# Reading the interface between a minibinder and a bacterial endonuclease

Target, a bacterial endonuclease: MKEFIEKSNQAAAAYLNRRGYEIVEQPWEDDIDSPVSIVAQDEDALVFVSVAARRNSDSFPPEHVNQEELEGFAISWLKDNRDHADCAIRFDRIGLLLISPDRALIRHHVNAWGSCV

Starting minibinder: QRELSPEEKRENLREAHRIIRNHPSVPKPPSDLSEEEVIEALRQKLKAWREIYKELGYKSLSYTEIGEIRIPL

A model of the two together, with the target as the first chain:
Amino acid sequence: MKEFIEKSNQAAAAYLNRRGYEIVEQPWEDDIDSPVSIVAQDEDALVFVSVAARRNSDSFPPEHVNQEELEGFAISWLKDNRDHADCAIRFDRIGLLLISPDRALIRHHVNAWGSCV
Amino acid sequence: QRELSPEEKRENLREAHRIIRNHPSVPKPPSDLSEEEVIEALRQKLKAWREIYKELGYKSLSYTEIGEIRIPL
């Protein structure tokens, strides 16, 4: 289970990188239960990305988020990373559904913070 | 009132990010403030972001991309 979560987070980061995002930090590496798995830069926006992954199922993982928890993370992160505090702020969600040992379907919800509000 | 393409939504989102970053009511991060003052400034920034996104229309600024990826073994 821990290995699956780690590889899922790694795949999400690789996906974002291939889409032109710069990976700034991967908080899951220090805390597997972090509400934000990836902090990335997308042009003028600093993006806080939540990742959920599922295997052995026909449906994507639940995509519910605790917006207060996400915002708390972002404030704490920016307090300690003030050189990024001038960016626009965005929240994204990534859902992964494993379909074979090395392949997954991905749903990338861009600006999910706006959708959740 | 046609449905916007994903590309159009991405362009709208880029414009929104530029507007919000430069918005006069969004406080710029201070370099010399105390931790408590920085936290409060960031709370005000997030509050301003939420109101600006609401004004610009969340439906035109949010979208979902679907694909298939490899997972490292």

All structures and outcomes here come from computation, and none has been measured in an experiment.

## The second helix and the edge strand

Step 1. What happens when the binder's second helix takes the mutations E35D and L42Y?

Prediction: The modelled interface improves, and both mutations are carried forward. D35 still rests against target K79 and adds a salt bridge to R82. Y42 keeps the leucine's contacts with target I75, L78 and K79 and also reaches A85. The charge pair and the wider coverage could each help, but this step cannot separate them.

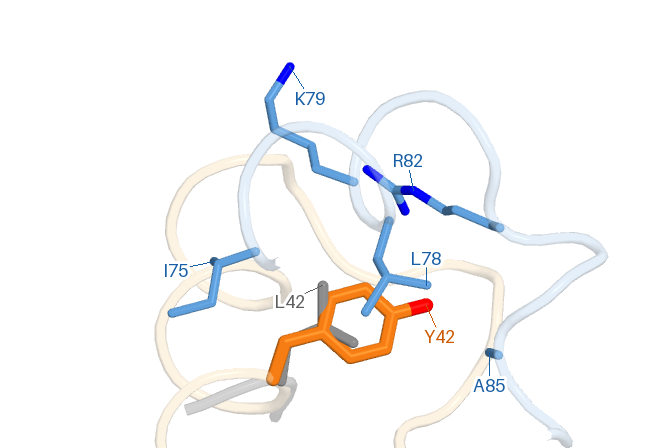
L42Y beside target I75, L78, K79, R82 and A85, with the old side chain in gray, the new one in orange and target residues in blue. Each close-up shows one of several predicted models, with close polar atoms joined by dashes; the description keeps to bonds found in a majority of the models.

Step 2. Does R70K, on the binder's strand, make a difference?

Prediction: It comes out about level with the best design so far and is not kept. R70 forms a salt bridge with target D102 but also lies near the positive R103, whereas lysine hardly engages either. Losing an attraction and a repulsion together may leave the balance unchanged.

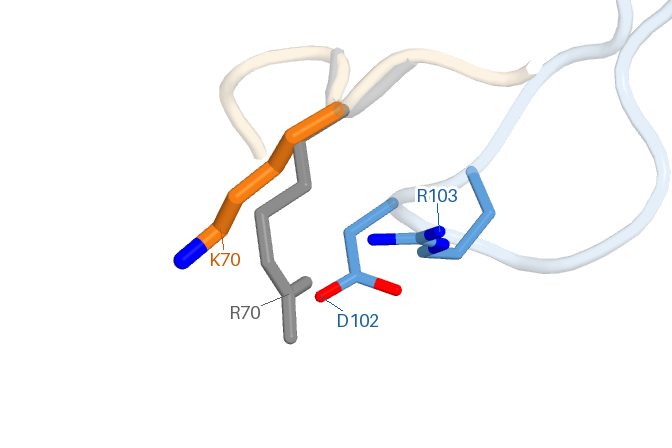
R70K with target D102 and R103.

Step 3. What about T64N, earlier on the same strand?

Prediction: The modelled interaction is essentially unchanged, and T64 stays. Threonine touches target H109 and hydrogen-bonds to it, while asparagine lies against R107 and H109 without that bond. Binder S62 picks up a hydrogen bond to H109, which may compensate.

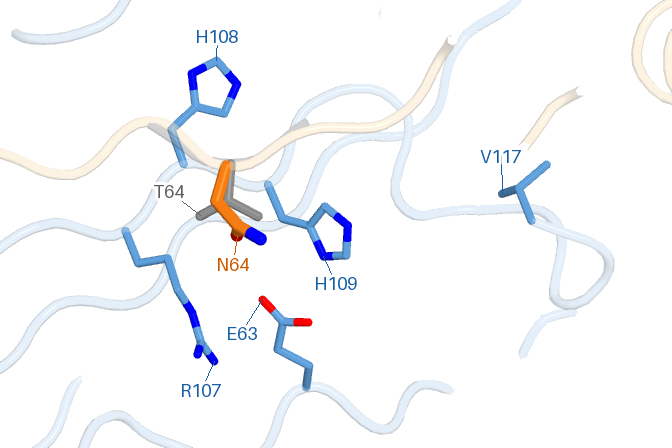
T64N with target E63, R107, H108, H109 and V117.

## The two helices, their connecting loop and the strand

Step 4. How does the design respond to H17F in the first helix and R43K in the second?

Prediction: It is predicted to bind worse, so neither is kept. F17 meets the same target residues as histidine (A45, A88 and R90), and K43 still touches target I75. Nearby contacts disappear, including binder L13 against target R90, but the contacts at the mutated positions do not explain the decline.

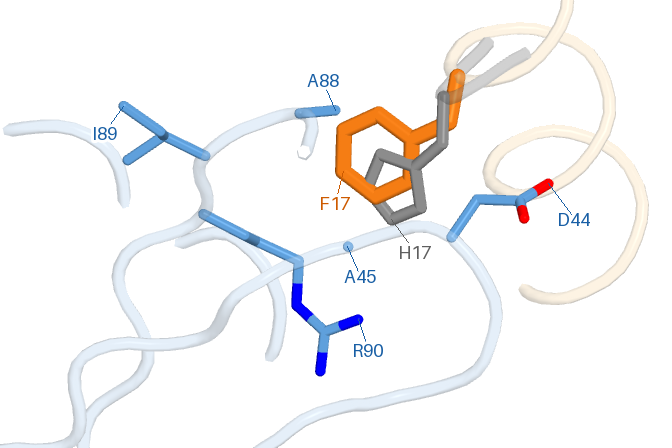
H17F with target D44, A45, A88, I89 and R90.

Step 5. What follows from S31G in the connecting loop and the charge reversal E68R on the strand?

Prediction: Binding is expected to stay about the same, and the pair is set aside. R68 gives up the salt bridge to target R103 but remains against L105. G31 makes a backbone hydrogen bond to target R82 as binder L33 loses its own. The salt bridge may matter little, unless the loop change masks its loss.

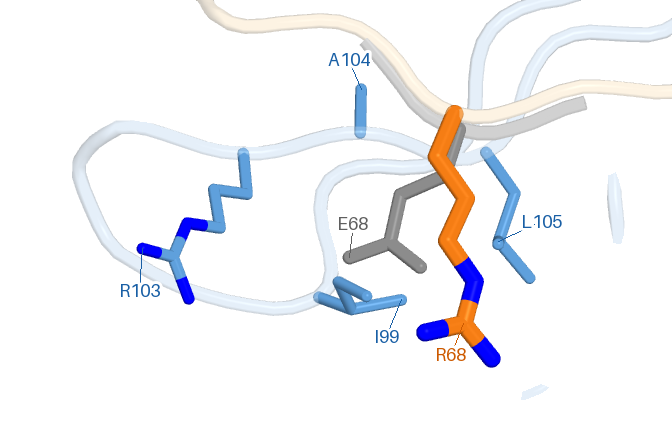
E68R with target I99, R103, A104 and L105.

Step 6. What does W49Q do in the second helix?

Prediction: The modelled interaction gets much stronger, making this the best design so far. Tryptophan lies against target C87, A88 and I89. Glutamine keeps the last two contacts and hydrogen-bonds to the I89 backbone, while binder Y53 loses its bond there. Binder K45 gains a bond to the target's C87 backbone, and Y42 shifts from target K79 and A85 to I89.

This mutation comes alone, so the gain belongs to it. An exposed backbone offers polar groups, and a slim, flexible amide probably satisfies them while leaving its neighbours more room than a bulky indole does.

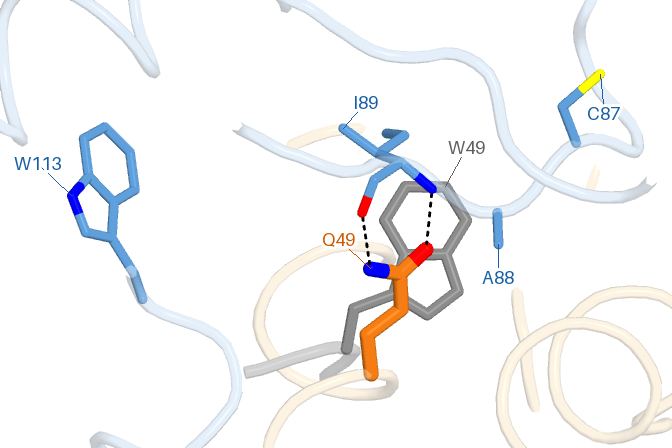
W49Q with target C87, A88, I89 and W113.

Step 7. With Q49 in place, how does Y42I fare on the same helix?

Prediction: It comes out far behind, and Y42 stays. Tyrosine spans target I75, L78 and I89, whereas isoleucine reaches only the first two. Hydrophobic character alone seems insufficient here. The long aromatic side chain probably bridges the target's helix and strand in a way that a short, branched one cannot.

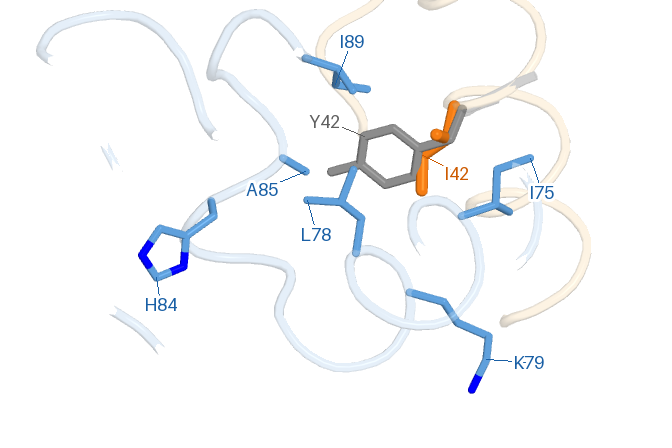
Y42I with target I75, L78, K79, H84, A85 and I89.

Step 8. Where do R50Y in the second helix and E68D on the strand leave the design?

Prediction: It is predicted to bind better, and both mutations join the best design so far. Position 50 trades a salt bridge with target E71 for contact with the aromatic W113. The shorter D68 retains the salt bridge to target R103 and the contact with L105. Binder Y53 also settles against W113 and regains its bond to the target's I89 backbone. Aromatic packing around W113 is a plausible cause, though neither mutation is tested alone.

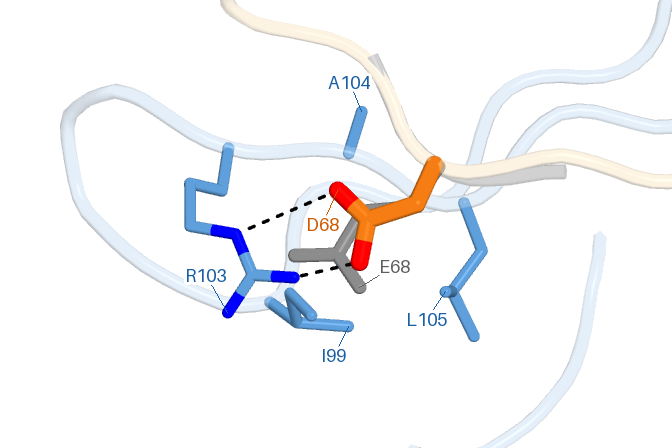
E68D with target I99, R103, A104 and L105.

## Around the target's N111 and D86 loops

Step 9. What is the effect of L13I in the first helix with L61S in the loop before the strand?

Prediction: The modelled interface deteriorates, and both leucines stay. L13 touches target R90 and N111, but isoleucine reaches only N111. S61 preserves the backbone hydrogen bond to N111, yet binder Y58 loses its bonds to the backbone of target N111 and W113. Either mutation may disturb the packing that positions this tyrosine.

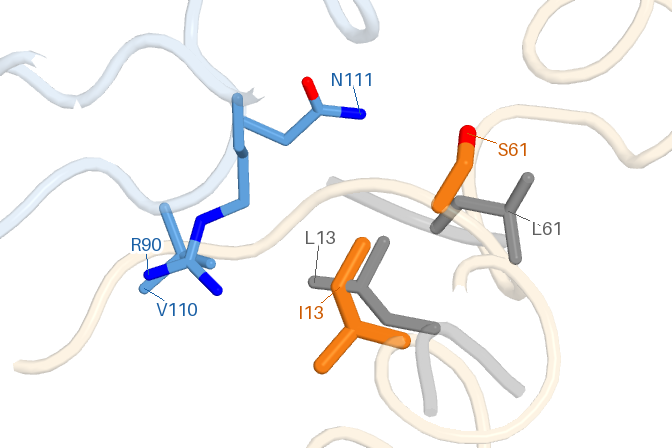
L13I and L61S with target R90, V110 and N111.

Step 10. How do K28I in the connecting loop and Y53A in the second helix play out?

Prediction: The pair comes out behind and is dropped. I28 still touches target A85 and D86 but cannot form lysine's salt bridge to D86. A53 makes no lasting contact, where tyrosine bonds to the target's I89 backbone and lies against N111 and W113. Either loss could account for the result.

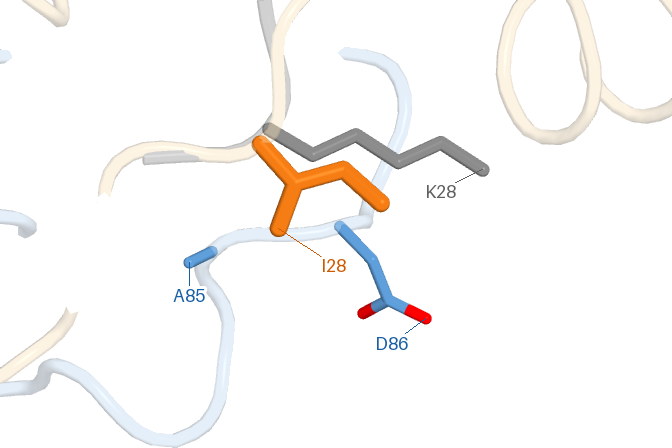
K28I with target A85 and D86.

## The binder's tail, loops and neighbouring positions

Step 11. What happens with L33G in the connecting loop and I71A just beyond the strand?

Prediction: The modelled interaction gets weaker, so neither is carried forward. Both positions keep their backbone hydrogen bonds, 33 to target R82 and 71 to target D102. Alanine, however, loses the isoleucine's packing against target K7 and A104, and binder R70 loses its salt bridge to D102. Reduced packing may loosen the tail, and glycine may also make the loop more mobile.

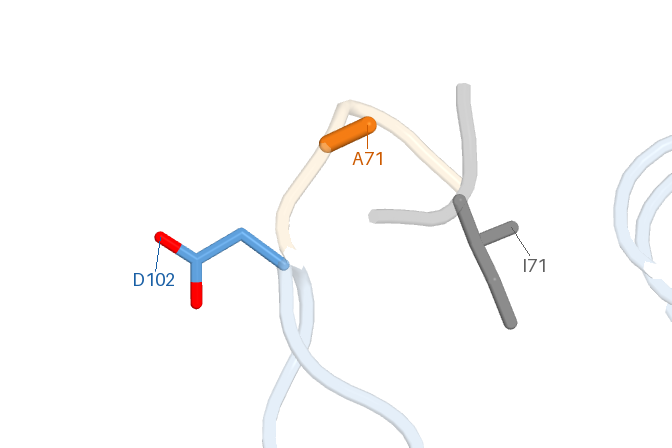
I71A with target D102, the old binder laid onto the new pose.

Step 12. And P27L in the connecting loop, together with Y53Q in the second helix?

Prediction: This variant is predicted to bind worse and is set aside. Position 27 only grazes the target with either side chain. Q53 hydrogen-bonds to target N111 but gives up the tyrosine's packing and its bond to the I89 backbone. That fits a need for the ring, although binder K28 also loses its salt bridge to target D86, so the blame remains uncertain.

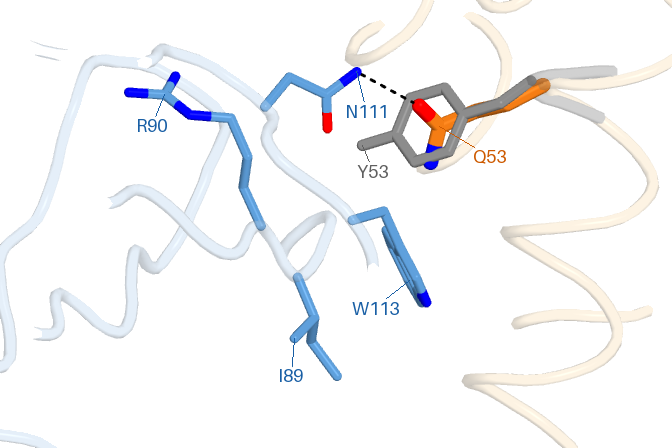
Y53Q with target I89, R90, N111 and W113.

Step 13. What comes of K45M in the second helix with D68E on the strand?

Prediction: The modelled interface holds about steady, and the best design so far is unchanged. Methionine keeps the contact with target I89 but lacks lysine's hydrogen bonds to the A85 and C87 backbone. E68 pairs with target R103 just as aspartate does. Those lysine bonds appear dispensable in this setting, perhaps offset by a new salt bridge from binder R21 to target D86.

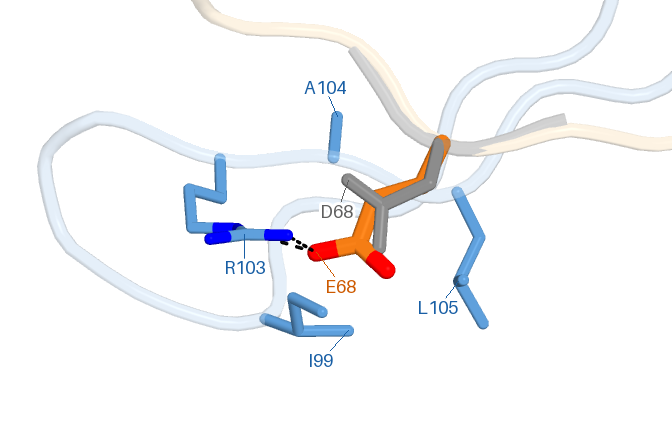
D68E with target I99, R103, A104 and L105.

Step 14. How does the binder take R14Y in the first helix and Y58I in the loop after the second?

Prediction: It falls behind the best design so far, and neither mutation is kept. Y14 touches target D42 and E43 and hydrogen-bonds to D42, but the salt bridge to E43 is gone. I58 only brushes the target, whereas tyrosine lies against N111 and W113 and bonds to the backbone of both. The cost could come from either site.

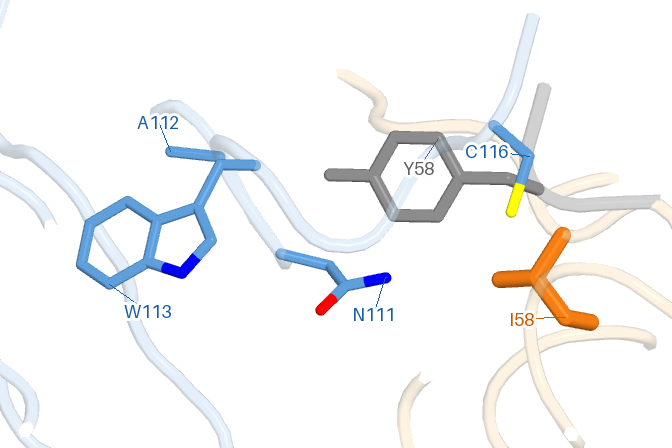
Y58I with target N111, A112, W113 and C116.

Step 15. What about R14N in the first helix with P29W in the connecting loop?

Prediction: The modelled interface deteriorates sharply, and the pair is dropped. N14 replaces the salt bridge to target E43 with a hydrogen bond. P29 scarcely meets target A85, while tryptophan presses against R82 and A85, and binder K28 loses both its A85 contact and its D86 salt bridge. The added bulk may rearrange the loop, though the missing charge at 14 could also contribute.

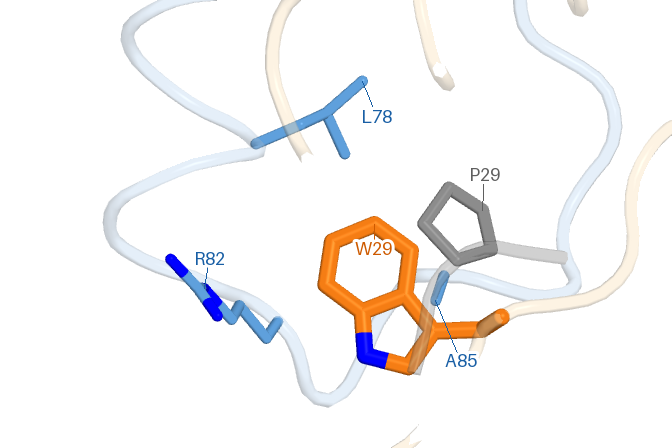
P29W with target L78, R82 and A85.

Step 16. What does P29D do on its own?

Prediction: It is predicted to bind far worse, so P29 stays. Aspartate gains hydrogen bonds with target D86 but puts a negative charge beside that acidic residue. Binder K28 again loses its A85 contact and D86 salt bridge, and S31 loses its backbone bond to target R82. Repulsion may contribute here, but the similar disruption with neutral tryptophan suggests that proline also holds the loop in shape. A residue can matter while hardly touching the target.

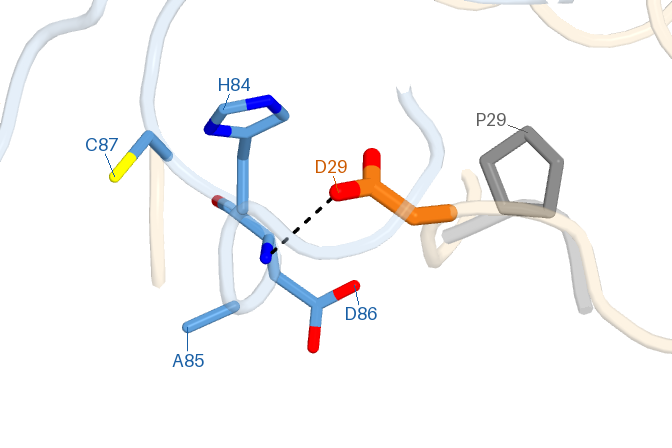
P29D with target H84, A85, D86 and C87.

## The whole interface

The best design overall is the one from step 8. It carries E35D, L42Y, W49Q, R50Y and E68D, and is predicted to bind far better than the starting design.

Its sequence: QRELSPEEKRENLREAHRIIRNHPSVPKPPSDLSDEEVIEAYRQKLKAQYEIYKELGYKSLSYTEIGDIRIPL

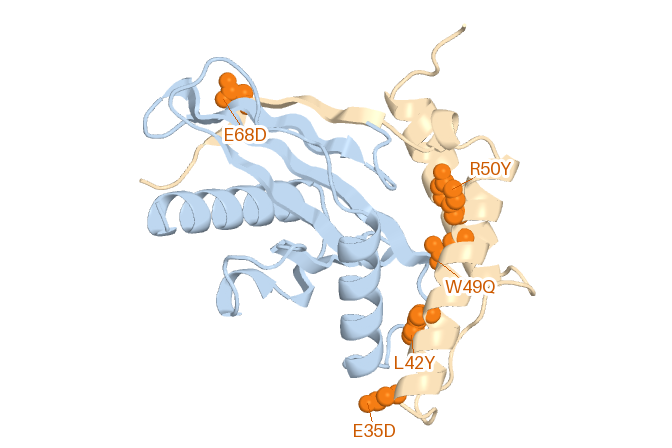
The whole final complex, with the target in pale blue, the binder in pale orange and the side chains that differ from the start as orange spheres.

What, then, does this target want? The clearest evidence concerns the binder's second helix. The predictions favor glutamine over tryptophan at 49, facing the target's I89 backbone, and tyrosine over isoleucine at 42, spanning target I75, L78 and I89. Paired mutations also point, less firmly, to tyrosines at 50, 53 and 58 around target N111 and W113.

In the connecting loop, the predictions favor proline at 29. They lean toward positive side chains at 28 and 14, opposite target D86 and E43, and toward keeping binder L13, H17 and L61, although none of these is changed alone.

The binder's strand pairs backbone to backbone with target A104, I106, H108 and V110, with binder I69 and I71 supplying hydrophobic packing at its end. Strand positions 64, 68 and 70 tolerate the polar alternatives tried, and helix position 45 appears to accept methionine.

The predictions argue against replacing the tyrosines at 42, 53 and 58 with smaller side chains, trimming the packing at 71, or putting an acidic or bulky residue at 29. A new contact is best judged together with what its neighbours lose.